A minibinder for an L domain-like protein, mutation by mutation

A tryptophan on a loop is the landmark of this binding site, an L domain-like protein surface from a Marinimicrobia bacterium. Beside it lie strands bearing tyrosines, asparagines, a phenylalanine and glutamates. The binder is a helical protein of 78 residues. Every structure and binding change here comes from computation, with no laboratory measurement.

Target: MLREITLWGKKFDIEKTQEIELSNINGFIPREIGLLENLIFLNLSRNNLEGEIPAELFKLKKINTINLSYNNLSGSIPKNLGELEKIISLNLQSNKIDGTIPQSIGNLKKLNYLNLSKNLITGNLPIEILKLKKIWYFNLSNNLLSGDVSPEIIDYFSRKRLPIQNLLNGNKIKINLA

Starting binder: MKIKIEFKDREDIARFIDLFLDSYSGRKAYKFVEDFAEEADGNEDEDKIFNKHLKKYAKDAKTSKELEELIEEFEKER

The predicted pose of the binder on its target:
Amino acid sequence: MLREITLWGKKFDIEKTQEIELSNINGFIPREIGLLENLIFLNLSRNNLEGEIPAELFKLKKINTINLSYNNLSGSIPKNLGELEKIISLNLQSNKIDGTIPQSIGNLKKLNYLNLSKNLITGNLPIEILKLKKIWYFNLSNNLLSGDVSPEIIDYFSRKRLPIQNLLNGNKIKINLA
Amino acid sequence: MKIKIEFKDREDIARFIDLFLDSYSGRKAYKFVEDFAEEADGNEDEDKIFNKHLKKYAKDAKTSKELEELIEEFEKER
């Protein structure tokens, strides 16, 4: 009848665990992290984690904060990103994440802070970013993003007071000013 | 026991938040960030709002001391 799981050699009560902060860990993020249905925030920044972000992490309906920055995570951002209905802060800075930004990012109605900088992310900035009404900080610099930025996106960055340099710097994006 | 930071811009606030959340975690620390974010939405006085919430977070002497050290670290990088 015990409802515990072990992650990185540590025991977590499935029903009671709302907060995880760990340091000096390595290996992968196990898919079993998705069993912690009451998890509200997760901070695993500045560890030696590798492998892909499991899609099960993005099924956590109560989570409002995910910080996985400064690790060696790889693979793409899981396509189910938009299922994080309560997410306020998402920081994946300084990893080896590749692939494209999922269009479902536009579903993150509470997202205030997004940092995907210093990764290997490719493709175009999805137009669905315009659906982010609560965004306060947005950083995609130092990736492999490409394409042209539409006038709608330029206007959005201006109206939201988002520095356009956090999109342009260190990417392959062009702004057509004509 | 005066906890206050002067920020140059929004990115400066974001850098402090990153440093803060690398040093402090748990529901209380993230509640502070959530409360700041909710109040800052659509408000141009972000510096004032952030310092207001930071002061609330630093209500006890232990937290105040630890936060002063973090602020000193942050300001050295400017």
């Amino acid at each position: 009848m015990l409802r515990e799981i072990t992650l990185w050699g540590k025991k977590f009560d499935i029903e009671k665990t709302q907060e995880i902060e760990l340091s000096n860990i390595n290996g992968f993020i196990p898919r079993e992290i998705g069993l912690l249905e009451n998890l509200i925030f997760l901070n695993l920044s500045r560890n030696n984690l590798e492998g892909e972000i499991p899609a099960e992490l993005f099924k956590l309906k109560k989570i409002n904060t995910i910080n996985l920055s400064y690790n060696n995570l790889s693979g793409s951002i899981p396509k189910n990103l938009g299922e994080l209905e309560k997410i306020i802060s998402l920081n994946l800075q300084s990893n080896k994440i590749d692939g494209t930004i999922p269009q479902s990012i536009g579903n993150l109605k509470k997202l205030n802070y997004l940092n995907l900088s210093k990764n290997l992310i490719t493709g175009n900035l999805p137009i669905e970013i315009l659906k982010l009404k609560k965004i306060w900080y947005f950083n995609l610099s130092n990736n492999l993003l490409s394409g042209d930025v539409s006038p709608e996106i330029i206007d959005y960055f201006s109206r939201k007071r988002l520095p356009i340099q956090n999109l342009l710097n260190g990417n392959k994006i062009k702004i057509n000013l004509a | 026991m005066k906890i206050k930071i002067e920020f140059k811009d929004r990115e400066d606030i974001a850098r402090f938040i990153d440093l803060f959340l690398d040093s402090y975690s748990g529901r209380k620390a993230y509640k502070f960030v959530e409360d700041f974010a909710e109040e800052a939405d659509g408000n141009e006085d972000e510096d004032k709002i952030f310092n207001k919430h930071l002061k609330k977070y630093a209500k006890d002497a232990k937290t105040s001391k630890e936060l002063e050290e973090l602020i000193e670290e942050f300001e050295k990088e400017r």

That tryptophan is the target's W136. Each round mutates the baseline, the best binder so far, and is compared with it.

What does Y30->W do on the binder's second helix, where the tyrosine rests against target F41 and T65? Predicted binding is essentially unchanged. The larger ring also reaches target I40 and N64, while binder E44 stops packing against target R161. The added surface seems to bring no net benefit, and the tyrosine stays.

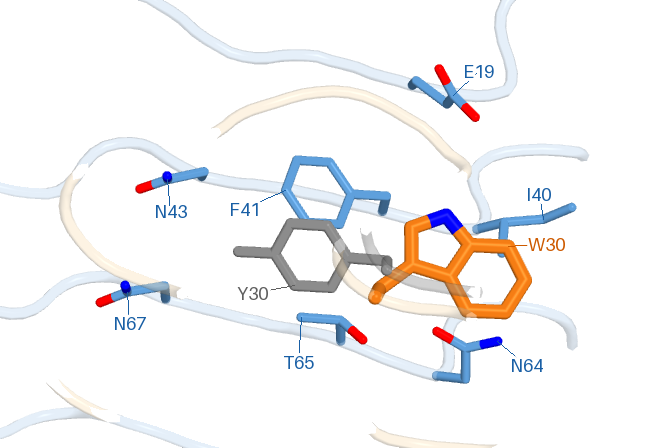
Y30->W near target I40, F41, N64 and T65, with the old side chain gray, the new one orange and target residues blue. Dashes in these pictures mark polar contacts in a single prediction; the text counts only contacts that most of the models share.

How does A37->H fare on the same helix, where the alanine touches target N112? It is about level by the score. Histidine keeps that contact and adds target W136, but touching the tryptophan with this small, polar ring is apparently not enough. The baseline stands.

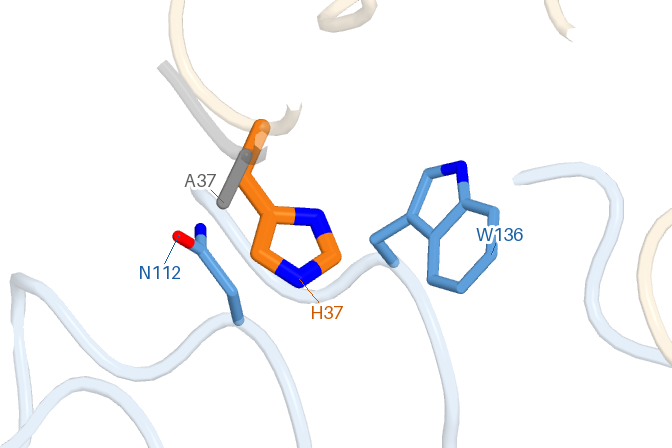
A37->H with target N112 and W136.

What follows from D18->M/F36->L, when the first-helix aspartate hydrogen-bonds to target Y113 and the second-helix phenylalanine lies against target W136? The pair is predicted to impair binding and is dropped. The binder can no longer be placed reliably, so its new contacts are unknown. Losing the carboxylate, the aromatic ring or both could be responsible.

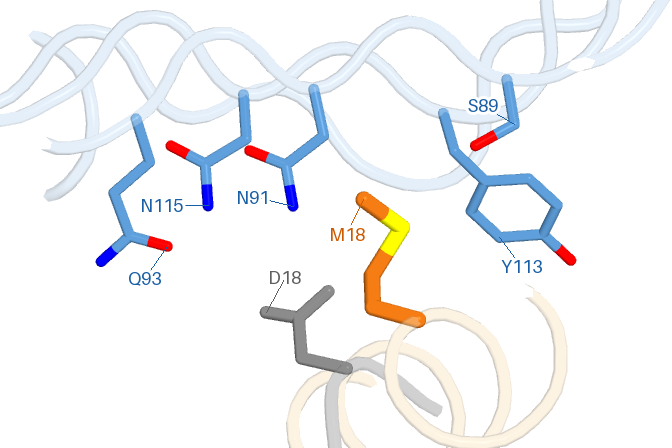
D18->M with target S89, N91, Q93, Y113 and N115.

What about E46->K on the third helix, where the glutamate both packs against target W136 and hydrogen-bonds to it? Predicted binding is reduced, again with no trustworthy arrangement of the complex. Lysine cannot accept a hydrogen bond, and its positive charge may be unwelcome near target K134, K160 and R161. The glutamate is retained.

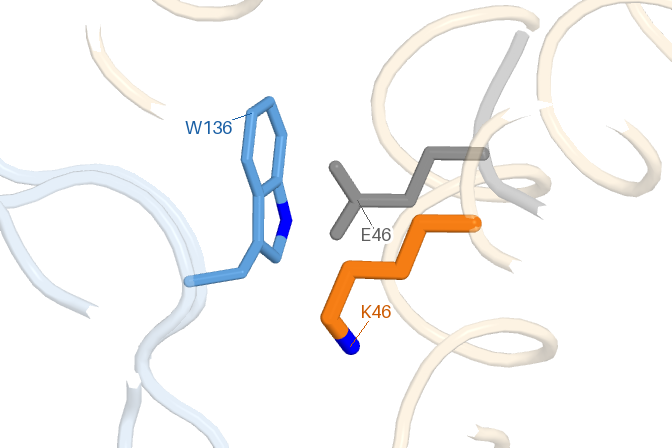
E46->K with target W136.

Binder D22, on the first helix, forms a salt bridge with target R46, so what does D22->N do? Predicted binding holds about steady. The asparagine packs and hydrogen-bonds with target N43 and N67 instead. Binder Y30 trades target F41 for N64 and I88, and binder D18 and S25 lose their hydrogen bonds to target Y113 and E21. Gains and losses may cancel, and the mutation is not kept.

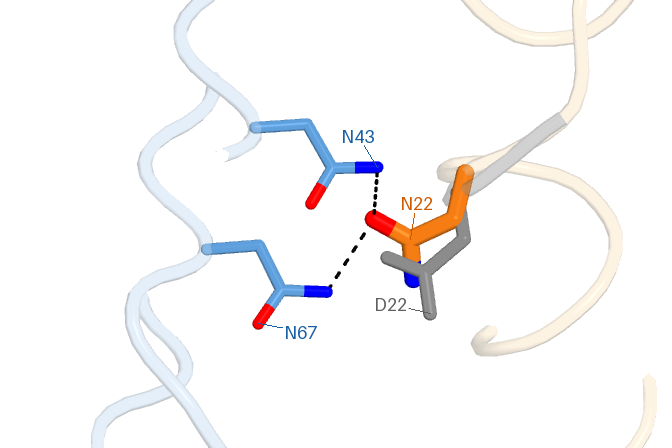
D22->N with target N43 and N67, the old binder overlaid on the new pose.

In the loop after the first helix, binder S25 touches and hydrogen-bonds to target E21, so how does S25->H compare? The score puts the two about level. Histidine makes the same contacts, suggesting that its extra bulk is tolerated but unused. Serine remains.

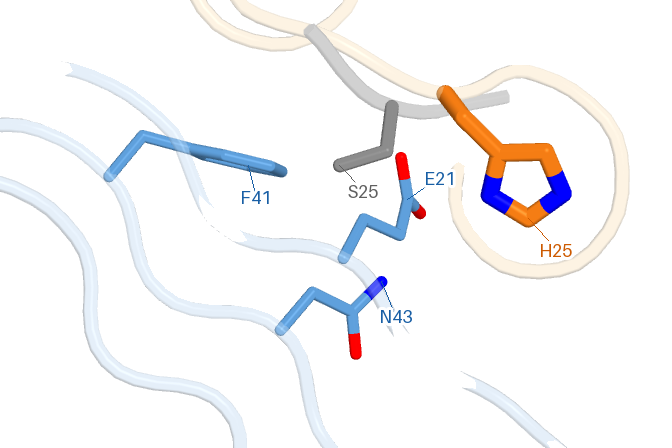
S25->H with target E21, F41 and N43.

What is the effect of E34->D, which shortens a second-helix side chain lying against target I88? Predicted binding hardly moves. Aspartate keeps both the charge and the contact, so the extra methylene probably contributes little. The baseline is unaltered.

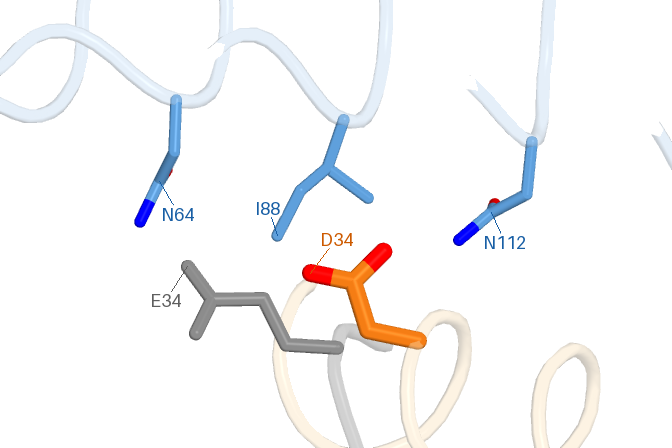
E34->D with target N64, I88 and N112.

And S25->T, at the loop serine that bonds to target E21? This too leaves predicted binding about the same. Threonine preserves the hydroxyl and its contacts, and the backbone of binder G26 gains a hydrogen bond to target E21. That addition seems too minor to matter, and the mutation is set aside.

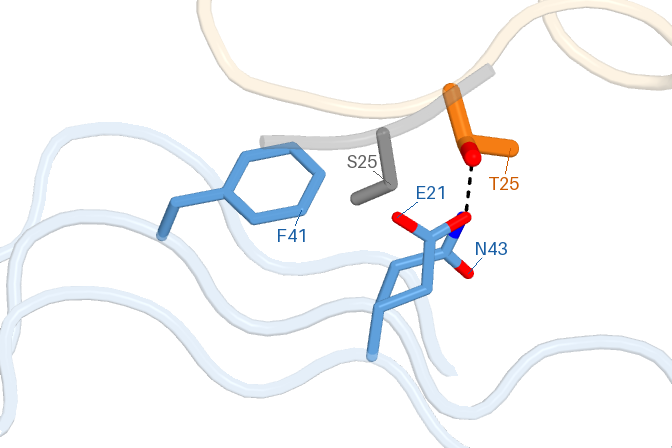
S25->T with target E21, F41 and N43.

What happens with D22->A, which removes the carboxylate paired with target R46? Predicted binding is again roughly unchanged. Alanine only grazes the arginine, and binder E44 loses its packing against target R161. With the asparagine result, this suggests the salt bridge is dispensable, perhaps because water competes for both charges. Aspartate stays in the baseline.

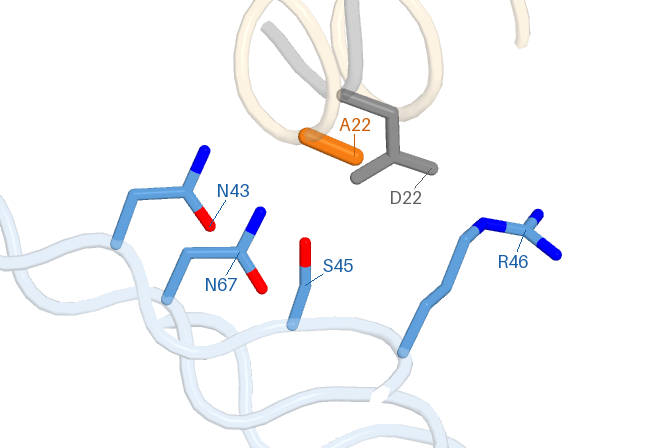
D22->A with target N43, S45, R46 and N67.

How does L21->M/A37->F fare, when the first-helix leucine just brushes target N43 and the alanine touches target N112? The pair is predicted to improve binding and becomes the baseline. Methionine makes light contact with target N43, N67 and S89, while phenylalanine settles against target I88, N112, Y113 and W136. A large nonpolar ring may fill this patch better than histidine does, but neither mutation is tested alone, so the credit is shared.

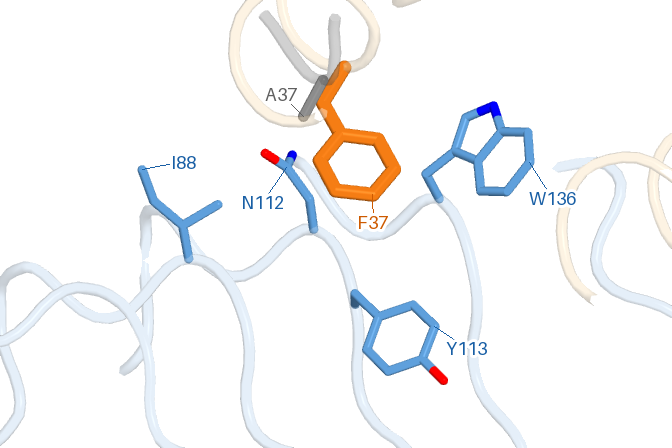
A37->F with target I88, N112, Y113 and W136.

What does Y24->K do in the binder's loop, where the tyrosine makes only glancing contact with target E21 and N43? It is superior by the score and is carried forward. Lysine lies along both residues and hydrogen-bonds to target S23 and the backbone of target L22 and S45. Elsewhere, binder D18 gains a hydrogen bond to target N91, binder G26 gains one to target E21, and binder R27 packs against target E19. A flexible chain ending in an amine probably reaches polar groups that the stiff ring cannot.

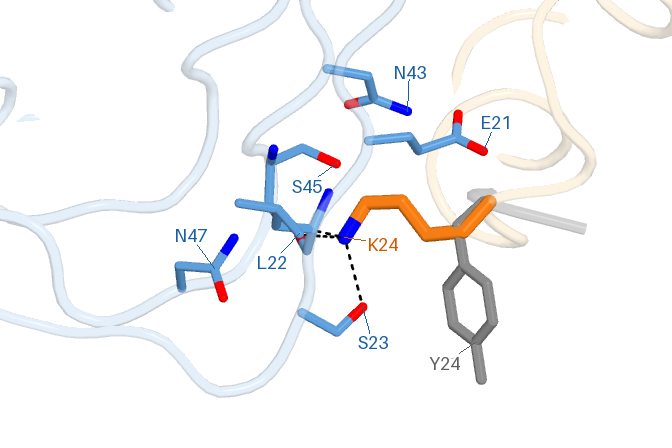
Y24->K with target E21, L22, S23, N43, S45 and N47.

Binder D18 now hydrogen-bonds to target N91 and Y113, so what comes of D18->N? Predicted binding is sharply reduced, and the mutation is discarded. Asparagine bonds to target S89 and merely packs against Y113. Binder D22 gains a hydrogen bond to target N67, but binder M21, D22 and K24 lose their packing against target F41, R46 and E21, respectively. Replacing a charged acceptor with a neutral amide may unsettle how the first helix sits.

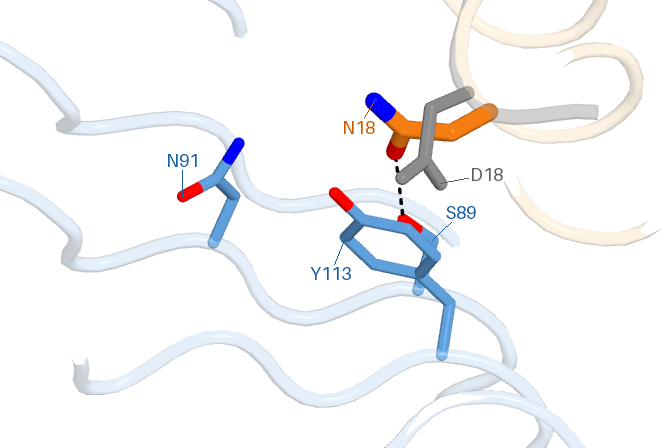
D18->N with target S89, N91 and Y113, the old binder overlaid on the new pose.

How does S25->K compare, with the loop serine by now scarcely reaching target E21? Predicted binding is improved, and the lysine joins the baseline. It too only skims the glutamate, though binder M21 gains packing against target N67. The contacts explain little. Longer-range attraction to target E19 and E21 is plausible, since threonine and mostly uncharged histidine gave no gain on the earlier baseline.

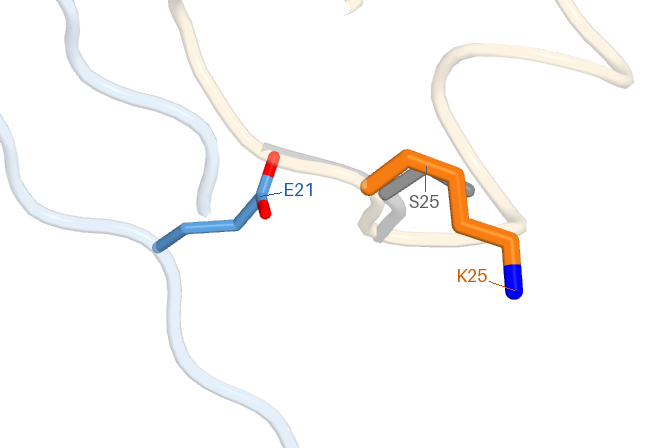
S25->K with target E21.

What about E34->L, where the second-helix glutamate now only brushes target N64 and T65? It is neither superior nor inferior by the score. Leucine packs against target I88, a sensible nonpolar match, yet like aspartate it makes no real difference. The position seems peripheral, and glutamate is kept.

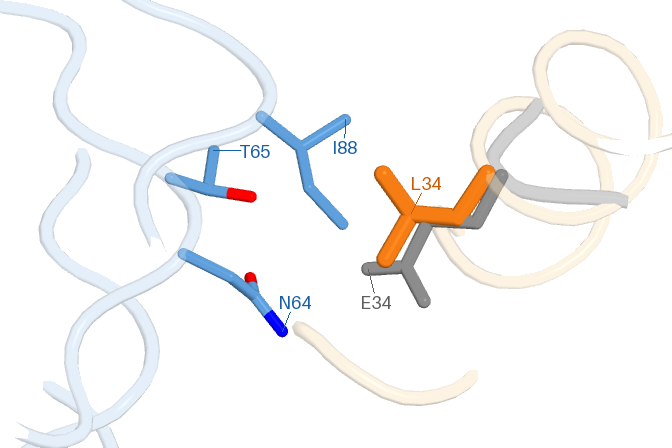
E34->L with target N64, T65 and I88.

What follows from I17->V on the first helix, where the isoleucine lightly touches target W136? It is predicted to impair binding, so isoleucine stays. Valine makes only faint contact, now with target Y113. Such slight contacts hardly explain the loss, but the missing carbon may help support the binder's own packing beside the tryptophan.

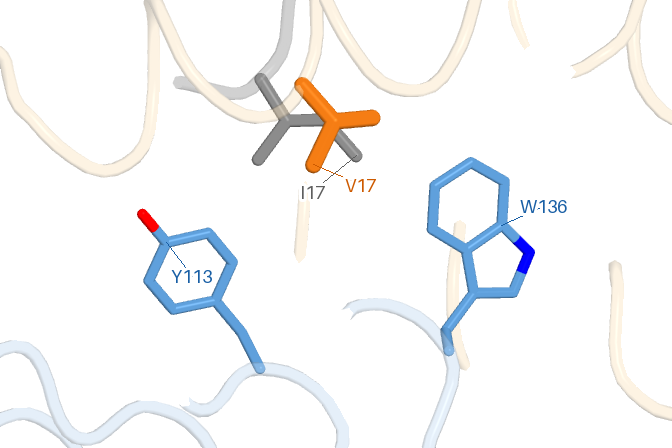
I17->V with target Y113 and W136, the old binder overlaid on the new pose.

What does D18->N do on the baseline carrying K25, where the aspartate hydrogen-bonds to target Y113? Predicted binding again falls steeply, and the mutation is rejected. This time asparagine keeps the bond, and binder A14 gains contact with target W136. However, binder R10 loses its hydrogen bond to the backbone of target W136, and binder E11 loses those to target Y137 and N166. Both asparagine results suggest that the carboxylate helps position the whole helix, beyond supplying any single bond.

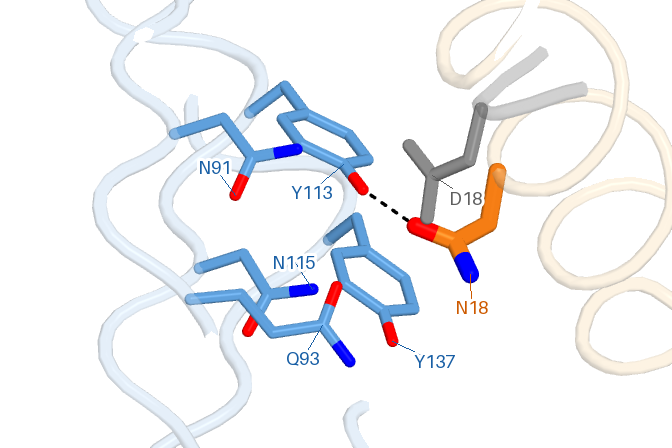
D18->N with target N91, Q93, Y113, N115 and Y137.

The best design carries L21->M/Y24->K/S25->K/A37->F. It is far superior to the start by the score, and its interface is modelled with confidence.

Final binder: MKIKIEFKDREDIARFIDLFMDSKKGRKAYKFVEDFFEEADGNEDEDKIFNKHLKKYAKDAKTSKELEELIEEFEKER

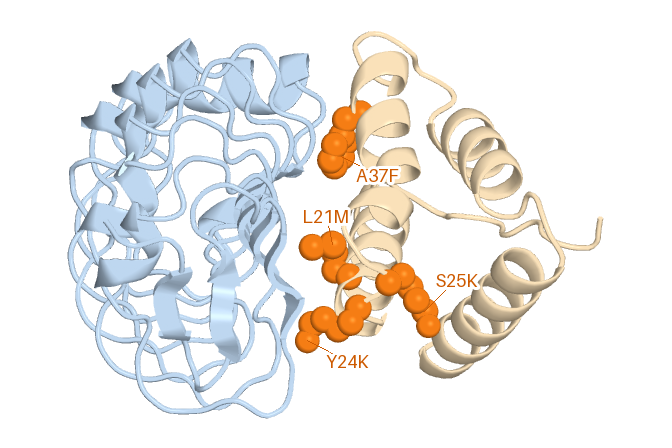
The final complex, with the target pale blue, the binder pale orange and side chains that differ from the start as orange spheres.

The predictions favor a binder that surrounds target W136. Binder I13, F36 and F37 supply nonpolar surface there, E46 adds a hydrogen bond, and R10 bonds to the backbone of target W136, K160 and R161. Binder E11 bonds to target Y137 and N166, though R10, E11 and I13 are never varied. In the middle of the site, the predictions favor aspartate at binder position 18 facing target Y113, isoleucine at 17, and methionine at 21 paired with phenylalanine at 37. At the acidic edge around target E21, they favor lysines at binder positions 24 and 25, the first supplying hydrogen bonds and the second perhaps only charge.

Binder positions 22, 30 and 34 tolerate the substitutions tried, with no predicted gain. The changes to avoid, by these predictions, are neutralizing binder D18, reversing the charge of E46, shortening I17, and replacing D18 and F36 together with methionine and leucine.